# Designing a nanobody against the Rubisco small subunit

The target is the ribulose bisphosphate carboxylase (Rubisco) small subunit from Cyanophyceae.

Target sequence: MSTEAVAQVRQHLRLGHRVGLEYADPRRFKAGSWQSGPTLAATQEAEVLAQIEQFLAQHSGDYVRLLGIDPRAKLRQFEQVIQTPG

Starting nanobody, numbered sequentially along its chain: QVQLVESGGGLVQPGGSLRLSCAASGFTFKIQVAAWFRQAPGKEREGVSWLAIRPGYTTYVDSVKDRFTISRHNANNTVYLQMNMLKPEDTAIYYCAAVHFRPRGDQLIPSYYWGQGTQVTVSS

Computed backbone of the complex, before any changes:
Amino acid sequence: MSTEAVAQVRQHLRLGHRVGLEYADPRRFKAGSWQSGPTLAATQEAEVLAQIEQFLAQHSGDYVRLLGIDPRAKLRQFEQVIQTPG
Amino acid sequence: QVQLVESGGGLVQPGGSLRLSCAASGFTFKIQVAAWFRQAPGKEREGVSWLAIRPGYTTYVDSVKDRFTISRHNANNTVYLQMNMLKPEDTAIYYCAAVHFRPRGDQLIPSYYWGQGTQVTVSS
């Protein structure tokens, strides 16, 4: 995972946001269709980063995007693609 | 027969150093995060340091940053906490923890496995 993505995770956790994940195979990605992955319950940076890395490995054939979610407003504050299929 | 065994605790003068070790055995799943916690007399157990085993991210509570270093050596089954510039406030029982994440609904929930602890006393 890139240094930029790690910095984004850190920033969102500092703001009290929840981290979530979505994924799409290439066909779904071209159609703009994302499937829901988990919302990460952990708030400790290292635990969140470990979960993201495991998810990326499990979805190596997919696009994966990172979500930062404000739990009070239930709104996406941030979306960033962090993995493209190899 | 999951087991975490801490060692390396002891009595040390202020400004001194100690290296704690944590040996893990009996786990049938991949440990994803190793951590050190501590509990001082009359206080709640608090986190000290975390290591995301892949890809090696580390995090520290502010009070120990730049003094303590969490690491894992080539064996991959032993985690260390190097403690430098020790202060009387660092006196505590230090616990090794292993973290595994389990799905629950649409969330991933951390599960903690604990060692028995090793005493660190910083006193003149």

All structures and binding outcomes here are computed predictions, not laboratory measurements.

## Trial 1

Is the combination of W50E, P55N, Y57L and F101R likely to improve, impair or maintain binding?

Prediction: It likely impairs binding severely. In the starting design, CDR2 residues W50, P55 and Y57 together cover target V6, Q44, A46, L49 and E53, while F101 in CDR3 rests on target E47 and Q51. The variant cannot be placed reliably, perhaps because so much aromatic surface is gone. The starting design remains the parent, the running best on which edits are made.

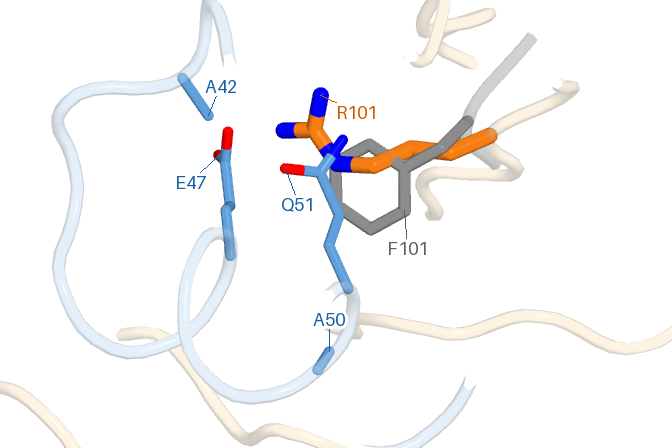
F101R overlaid on the parent's pose, with the old side chain gray, the new one orange and target A42, E47, A50 and Q51 blue. Only one of the repeated predictions is pictured each time, with dashes for its possible hydrogen bonds; only those that persist from model to model count as bonds in the text.

## Trial 2

Are W50F and A52F likely to strengthen binding?

Prediction: No, they probably weaken it greatly. Both CDR2 positions touch target A46 in the parent, and binder A52 also meets target A50. No dependable pose emerges. A phenyl ring at position 52 may be too bulky against this helix, though the loss of tryptophan could also matter.

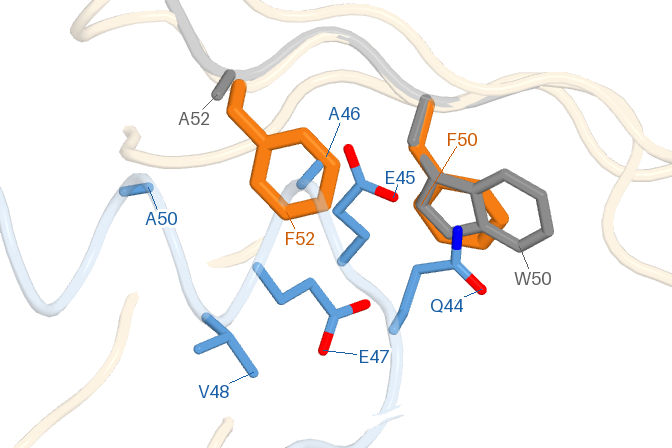
A52F and W50F overlaid on the parent's pose, with target Q44, A46 and A50.

## Trial 3

Will A52V let the binder engage the target more strongly in the model?

Prediction: Yes, much more strongly. Valine touches the same target residues as alanine, A46 and A50, and its extra methyl groups probably fill the space over these small side chains better.

Nearby, binder V33 moves its contact from target E47 to A46, and binder Y57 gains packing and a hydrogen bond to the backbone of target M1. Hydrogen bonds from binder Q32 to target Q54 and from binder D106 to target T39 are lost. A52V is carried forward.

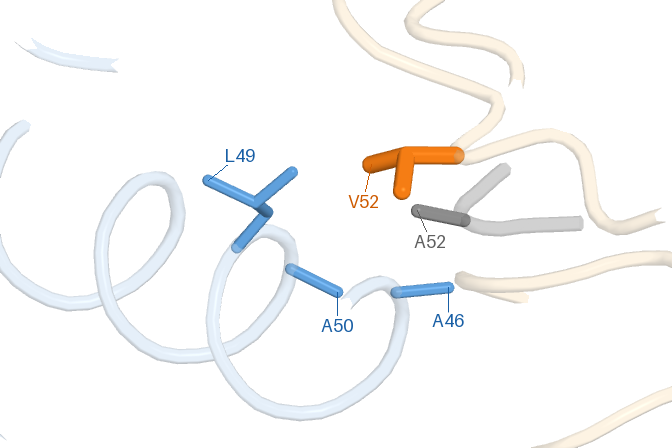
A52V with target A46, L49 and A50.

## Trial 4

Does the variant with Q32N, R54A, F101L and L108Y represent a predicted improvement in binding?

Prediction: Yes, an improvement. In CDR3, L108 packs only against target Q51, whereas tyrosine also reaches Q54, F55 and Q58, hydrogen bonding to Q58 and the F55 backbone. A ring with a polar tip seems well suited to this glutamine-rich stretch.

In CDR1, N32 forms a hydrogen bond to target Q54, which Q32 only grazes. Binder L101 keeps phenylalanine's contacts with target A50 and Q51, drops E47 and bonds through its backbone to Q54. Binder position 54 hardly meets target E53 in either form. The contributions cannot be separated here, and all four edits enter the parent.

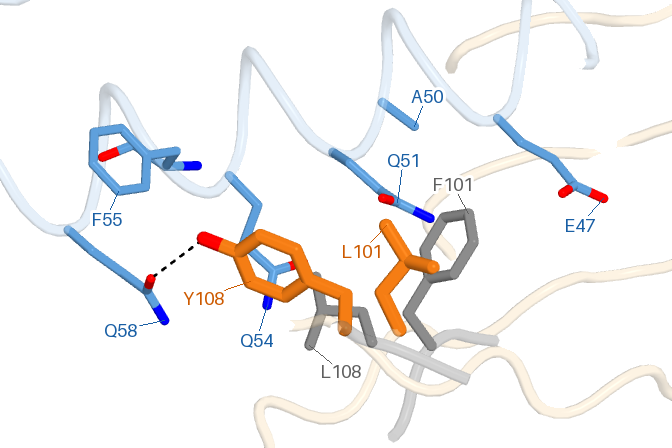
L108Y and F101L with target E47, A50, Q51, Q54, F55 and Q58.

## Trial 5

If we introduce Y112G, should we expect the binder to improve?

Prediction: No, expect a steep decline. Y112 in CDR3 hydrogen bonds to target E47, and with glycine there the complex has no reliable arrangement. Glycine cannot supply that side-chain bond and may also loosen the loop.

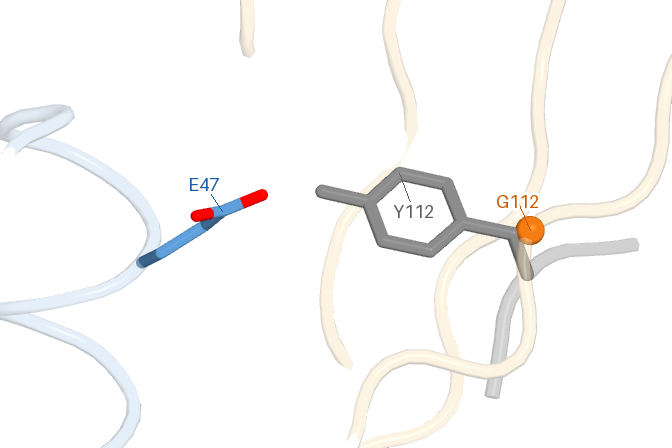
Y112G with target E47.

## Trial 6

Would you estimate that V33I with P103E improves, impairs or maintains binding?

Prediction: It likely improves binding. V33 in CDR1 only brushes target A46 and A50, while the longer isoleucine settles against both and against E47. In CDR3, glutamate replaces a marginally engaged proline and hydrogen bonds to target Q58, although binder Y108 stops packing on that residue. Either the fuller packing or the new bond could explain the gain, and both edits are kept.

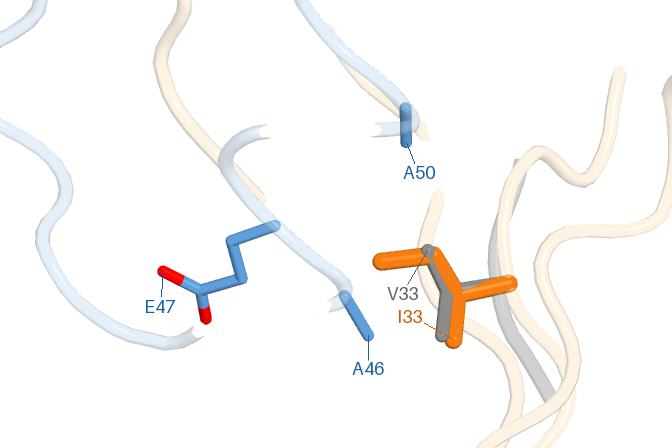
V33I with target A46, E47 and A50.

## Trial 7

Are T59D and Y108T likely to strengthen binding?

Prediction: No, they probably weaken it sharply. T59 in CDR2 touches and hydrogen bonds to target E45, whereas aspartate sets a negative charge beside that glutamate. Threonine at binder position 108 reaches only target Q51, giving up Q54, F55 and Q58. Binder N32 and Q107 also lose their hydrogen bonds. Repulsion and lost coverage may both contribute.

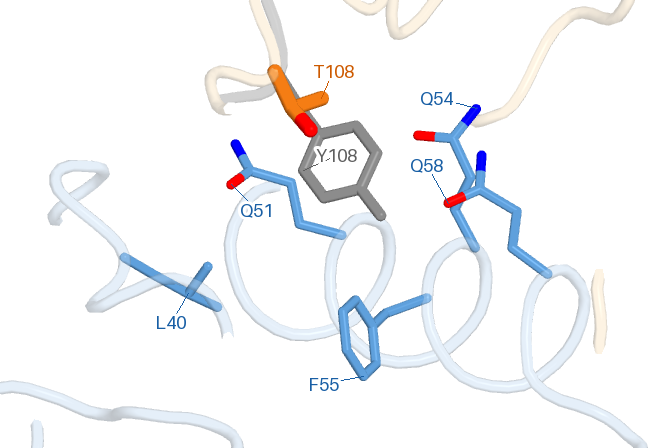
Y108T with target Q51, Q54, F55 and Q58.

## Trial 8

Will I33V, A54V, Y57F and Y108R let the modelled binder engage the target more strongly?

Prediction: No, far less strongly. The edits shorten binder I33, enlarge the peripheral A54, remove the Y57 hydroxyl that bonds to target M1 and E53, and replace the ring lying against target F55 with a flexible, charged chain. Without a trustworthy pose, the contacts cannot show which change matters most.

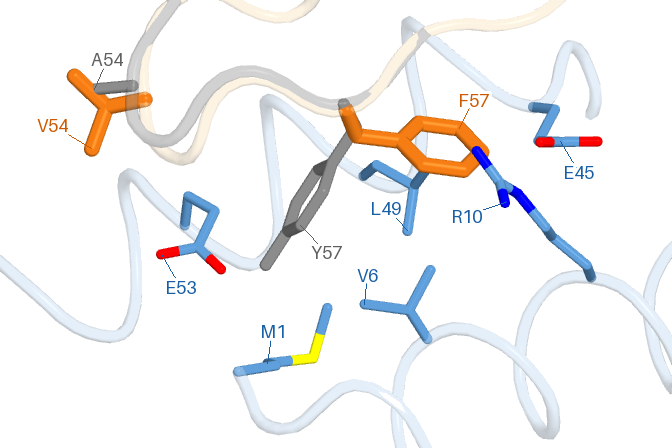
Y57F and A54V overlaid on the parent's pose, with target M1, V6, L49 and E53.

## Trial 9

Does the variant with W50L, E103Y, D106I and P110R represent a predicted improvement?

Prediction: No, a large regression. In the parent, binder W50 lies against target Q44 and A46. In CDR3, E103 bonds to target Q58, D106 touches target P38, and P110 makes no lasting contact. The variant has no convincing placement, so lost contacts and a reshaped loop are only possible explanations.

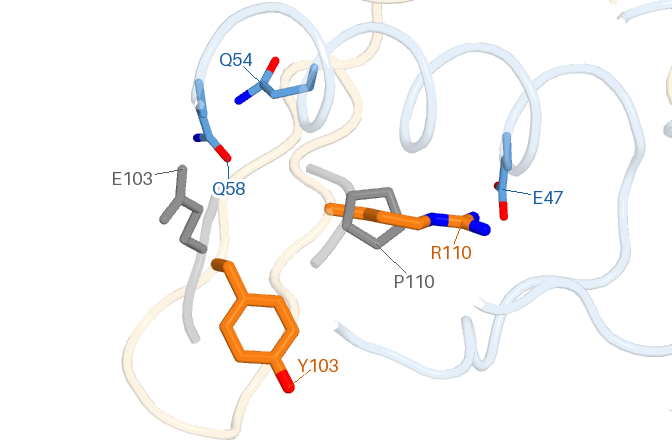
P110R and E103Y overlaid on the parent's pose, with target E47, Q54 and Q58.

## Trial 10

If we introduce N32T, I33L, D106F and Y108N, should we expect the binder to improve?

Prediction: No, expect a decline. Binder T32 loses the bond to target Q54, L33 no longer reaches target A50, and F106 merely skims target Y23, S36 and P38. Binder N108 hydrogen bonds to target Q51, Q54 and Q58 but leaves F55. The pose shifts, and binder T58, E103 and Q107 lose their hydrogen bonds. The new polar contacts apparently fall short of compensating.

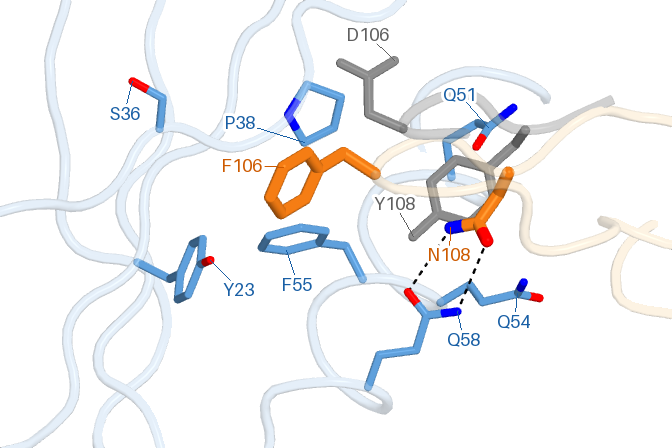
Y108N and D106F with target Y23, S36, P38, Q51, Q54, F55 and Q58.

## Trial 11

Is Q107V with Y108L likely to improve, impair or maintain binding?

Prediction: It likely impairs binding greatly. Q107 in CDR3 hydrogen bonds to the backbone of target T39, while valine, with no polar side-chain group, makes no stable contact. Binder L108 still touches target Q51 and Q54 but loses F55 and Q58. The loop thus appears to lose two neighbouring anchors at once.

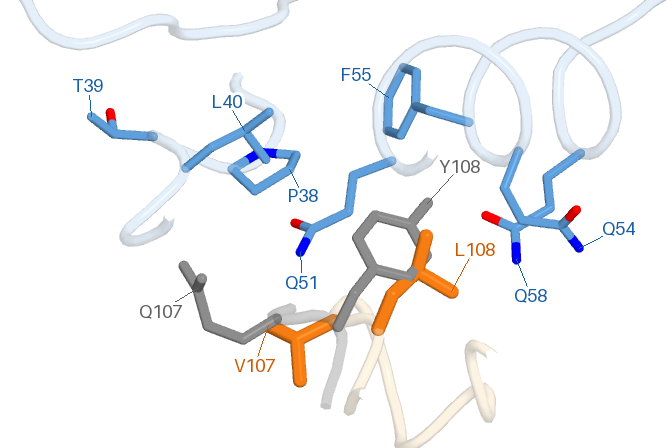
Y108L and Q107V with target T39, Q51, Q54, F55 and Q58.

## Trial 12

Are Y57N and Y108R likely to strengthen binding?

Prediction: No, they probably weaken it substantially. In the parent, binder Y57 covers target V6, L49 and E53, and binder Y108 covers target Q51, Q54 and F55. The variant's pose is too uncertain to read. Both replacements can form hydrogen bonds, so what is missing may be the shape and packing of the rings.

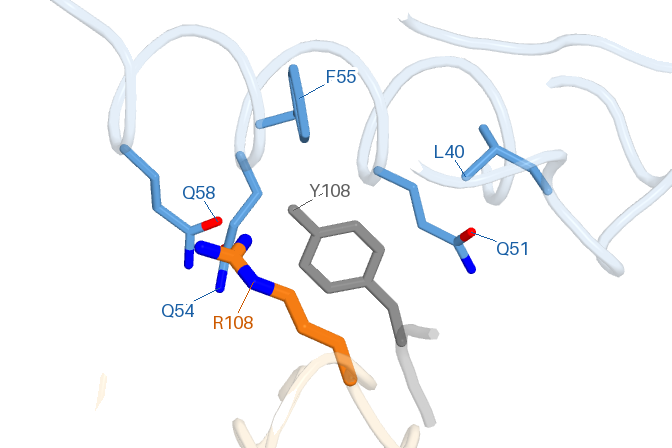
Y108R overlaid on the parent's pose, with target Q51, Q54, F55 and Q58.

## Trial 13

Will Y108L alone let the modelled binder engage the target more strongly?

Prediction: No, less strongly. Leucine keeps target Q51 and Q54 but loses the packing on F55 and the hydrogen bonds to Q58 and the F55 backbone. This reversal isolates a benefit of tyrosine, probably its reach and hydroxyl. The drop is milder than in trial 11, suggesting that Q107V carries its own cost there.

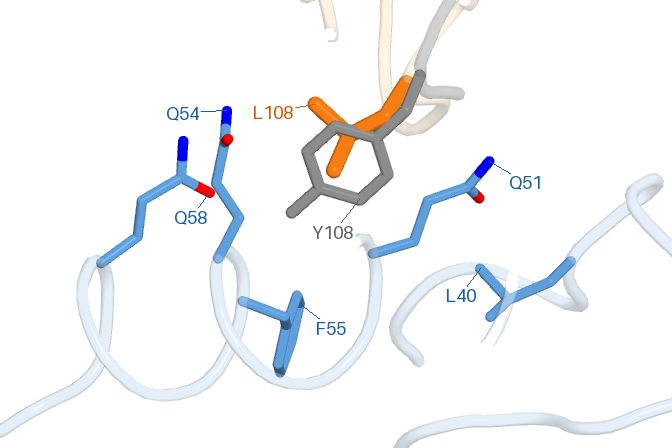
Y108L with target L40, Q51, Q54, F55 and Q58.

## Trial 14

Does the variant with I33V and Y112M represent a predicted improvement in binding?

Prediction: No, a large regression. Binder V33 retreats to glancing contact with target A46 and A50, and M112 has no steady contact to replace tyrosine's bond to target E47. Binder T59 also stops packing on target E45. Together with trial 5, this suggests that position 112 needs more than bulk, although I33V may share the blame.

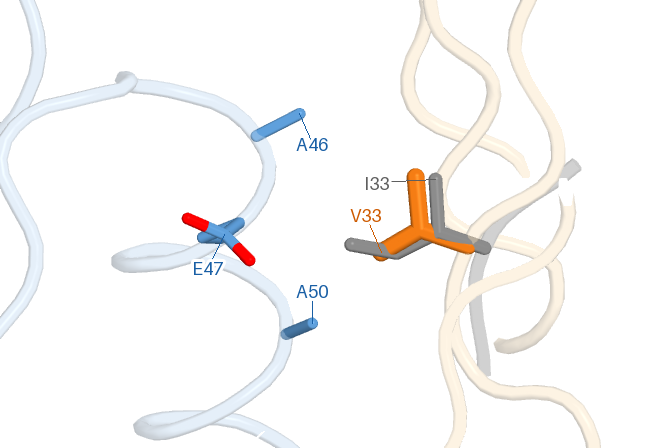
I33V with target A46, E47 and A50.

## Trial 15

If we introduce I33V, V52I, Y57D and E103Q, should we expect the binder to improve?

Prediction: No, expect a major decline. Binder I52 keeps valine's contacts with target A46, L49 and A50, and Q103 preserves the bond to target Q58. Binder D57, however, gives up tyrosine's contacts and brings a negative charge close to target E53, a plausible main cause. Packing at binder position 33 also thins, and binder T59 switches from target E45 to R10.

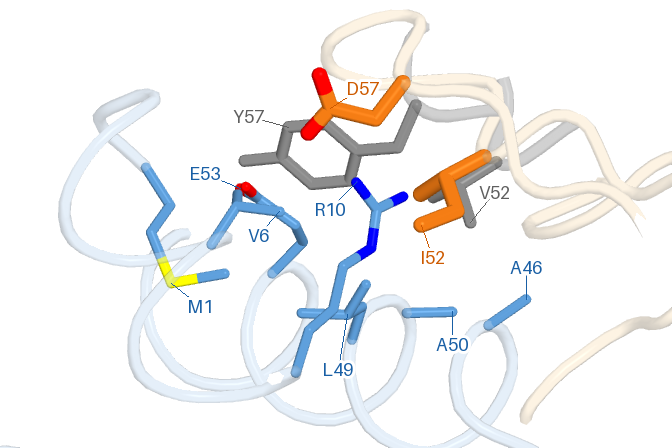
V52I and Y57D with target M1, V6, A46, L49, A50 and E53.

## Trial 16

Would you estimate that Y57F with Q107V improves, impairs or maintains binding?

Prediction: It likely impairs binding. Binder F57 lies against target M1, V6, L49 and E53, but lacks the hydroxyl that bonds to E53 and the M1 backbone. Binder V107 only grazes target T39, where glutamine bonds to the backbone. Since the ring's packing survives, the missing polar contacts are the likelier explanation.

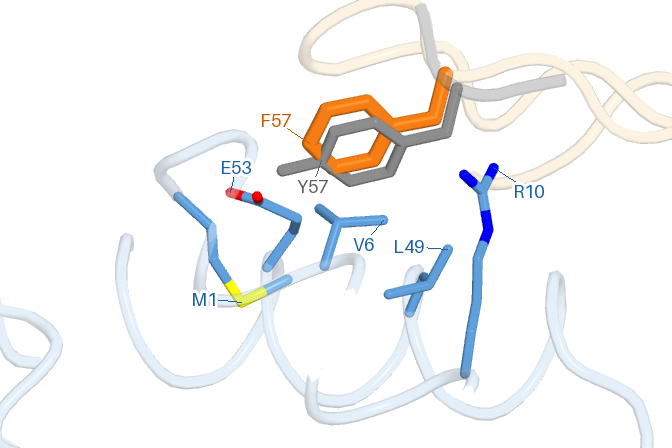
Y57F with target M1, V6, L49 and E53.

## Trial 17

Is P55T likely to strengthen binding?

Prediction: No, it probably weakens it. Threonine touches target E53 as proline does, but binder Y57 loses its packing and hydrogen bond there, and the backbone of binder T58 releases target R10. Proline's rigidity may hold CDR2 in a shape that positions these neighbours.

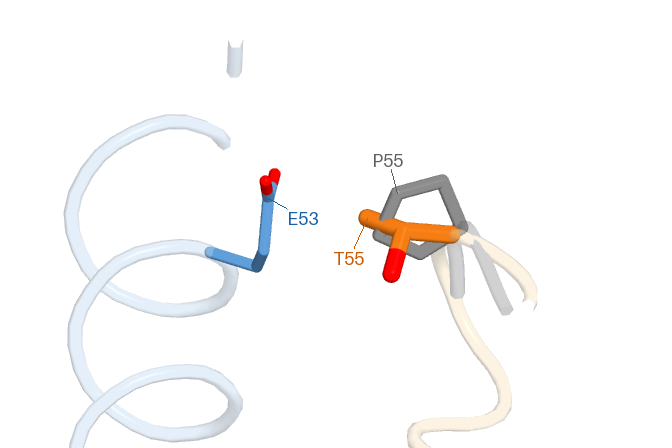
P55T with target E53.

## Trial 18

Will Y57F and D106G let the binder engage the target more strongly in the model?

Prediction: No, less strongly. Binder F57 again keeps target V6, L49 and E53 without tyrosine's hydrogen bonds, and G106 makes only faint contact with target P38 and T39. Binder Y108 picks up target P38, but binder Q107 loses its bond to target T39 and binder T59 its packing on target E45. The echo of trial 16 points to the hydroxyl, though neither trial isolates it.

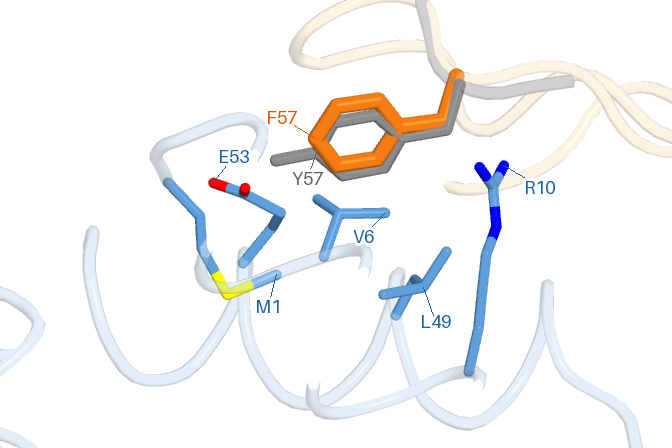
Y57F with target M1, V6, R10, L49 and E53.

## What this target wants from a binder

The best design is the parent established in trial 6. It carries Q32N, V33I, A52V, R54A, F101L, P103E and L108Y, has a confidently modelled interface, and is predicted to bind far better than the start.

Final sequence: QVQLVESGGGLVQPGGSLRLSCAASGFTFKINIAAWFRQAPGKEREGVSWLVIAPGYTTYVDSVKDRFTISRHNANNTVYLQMNMLKPEDTAIYYCAAVHLRERGDQYIPSYYWGQGTQVTVSS

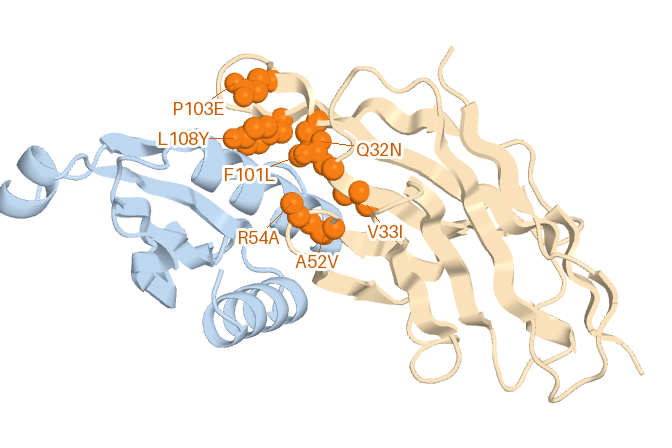
The final complex, with the target pale blue, the binder pale orange and the side chains that differ from the start shown as orange spheres.

The predictions favor medium-sized aliphatic side chains over the helix face around target A46 and A50. Binder V52 has the clearest support, as a large gain from a single edit. Binder I33 and L101 pack alongside it, though each arrives with other edits. Binder W50 covers target Q44 and A46 but is never changed alone.

Around that patch, the predictions favor tyrosines: binder Y57 for target M1, V6, L49 and E53, binder Y108 for target Q51, Q54, F55 and Q58, and binder Y112 for target E47. Binder P55 appears to support CDR2, while the polar binder residues N32, T59, E103 and Q107 bond to target Q54, E45, Q58 and T39, respectively.

The predictions argue against replacing those tyrosines or that proline. On the less direct evidence of combined edits, they also disfavor an aromatic ring at binder position 52, valine at 107, and aspartate at 57 or 59, where it faces the target's acidic E53 or E45.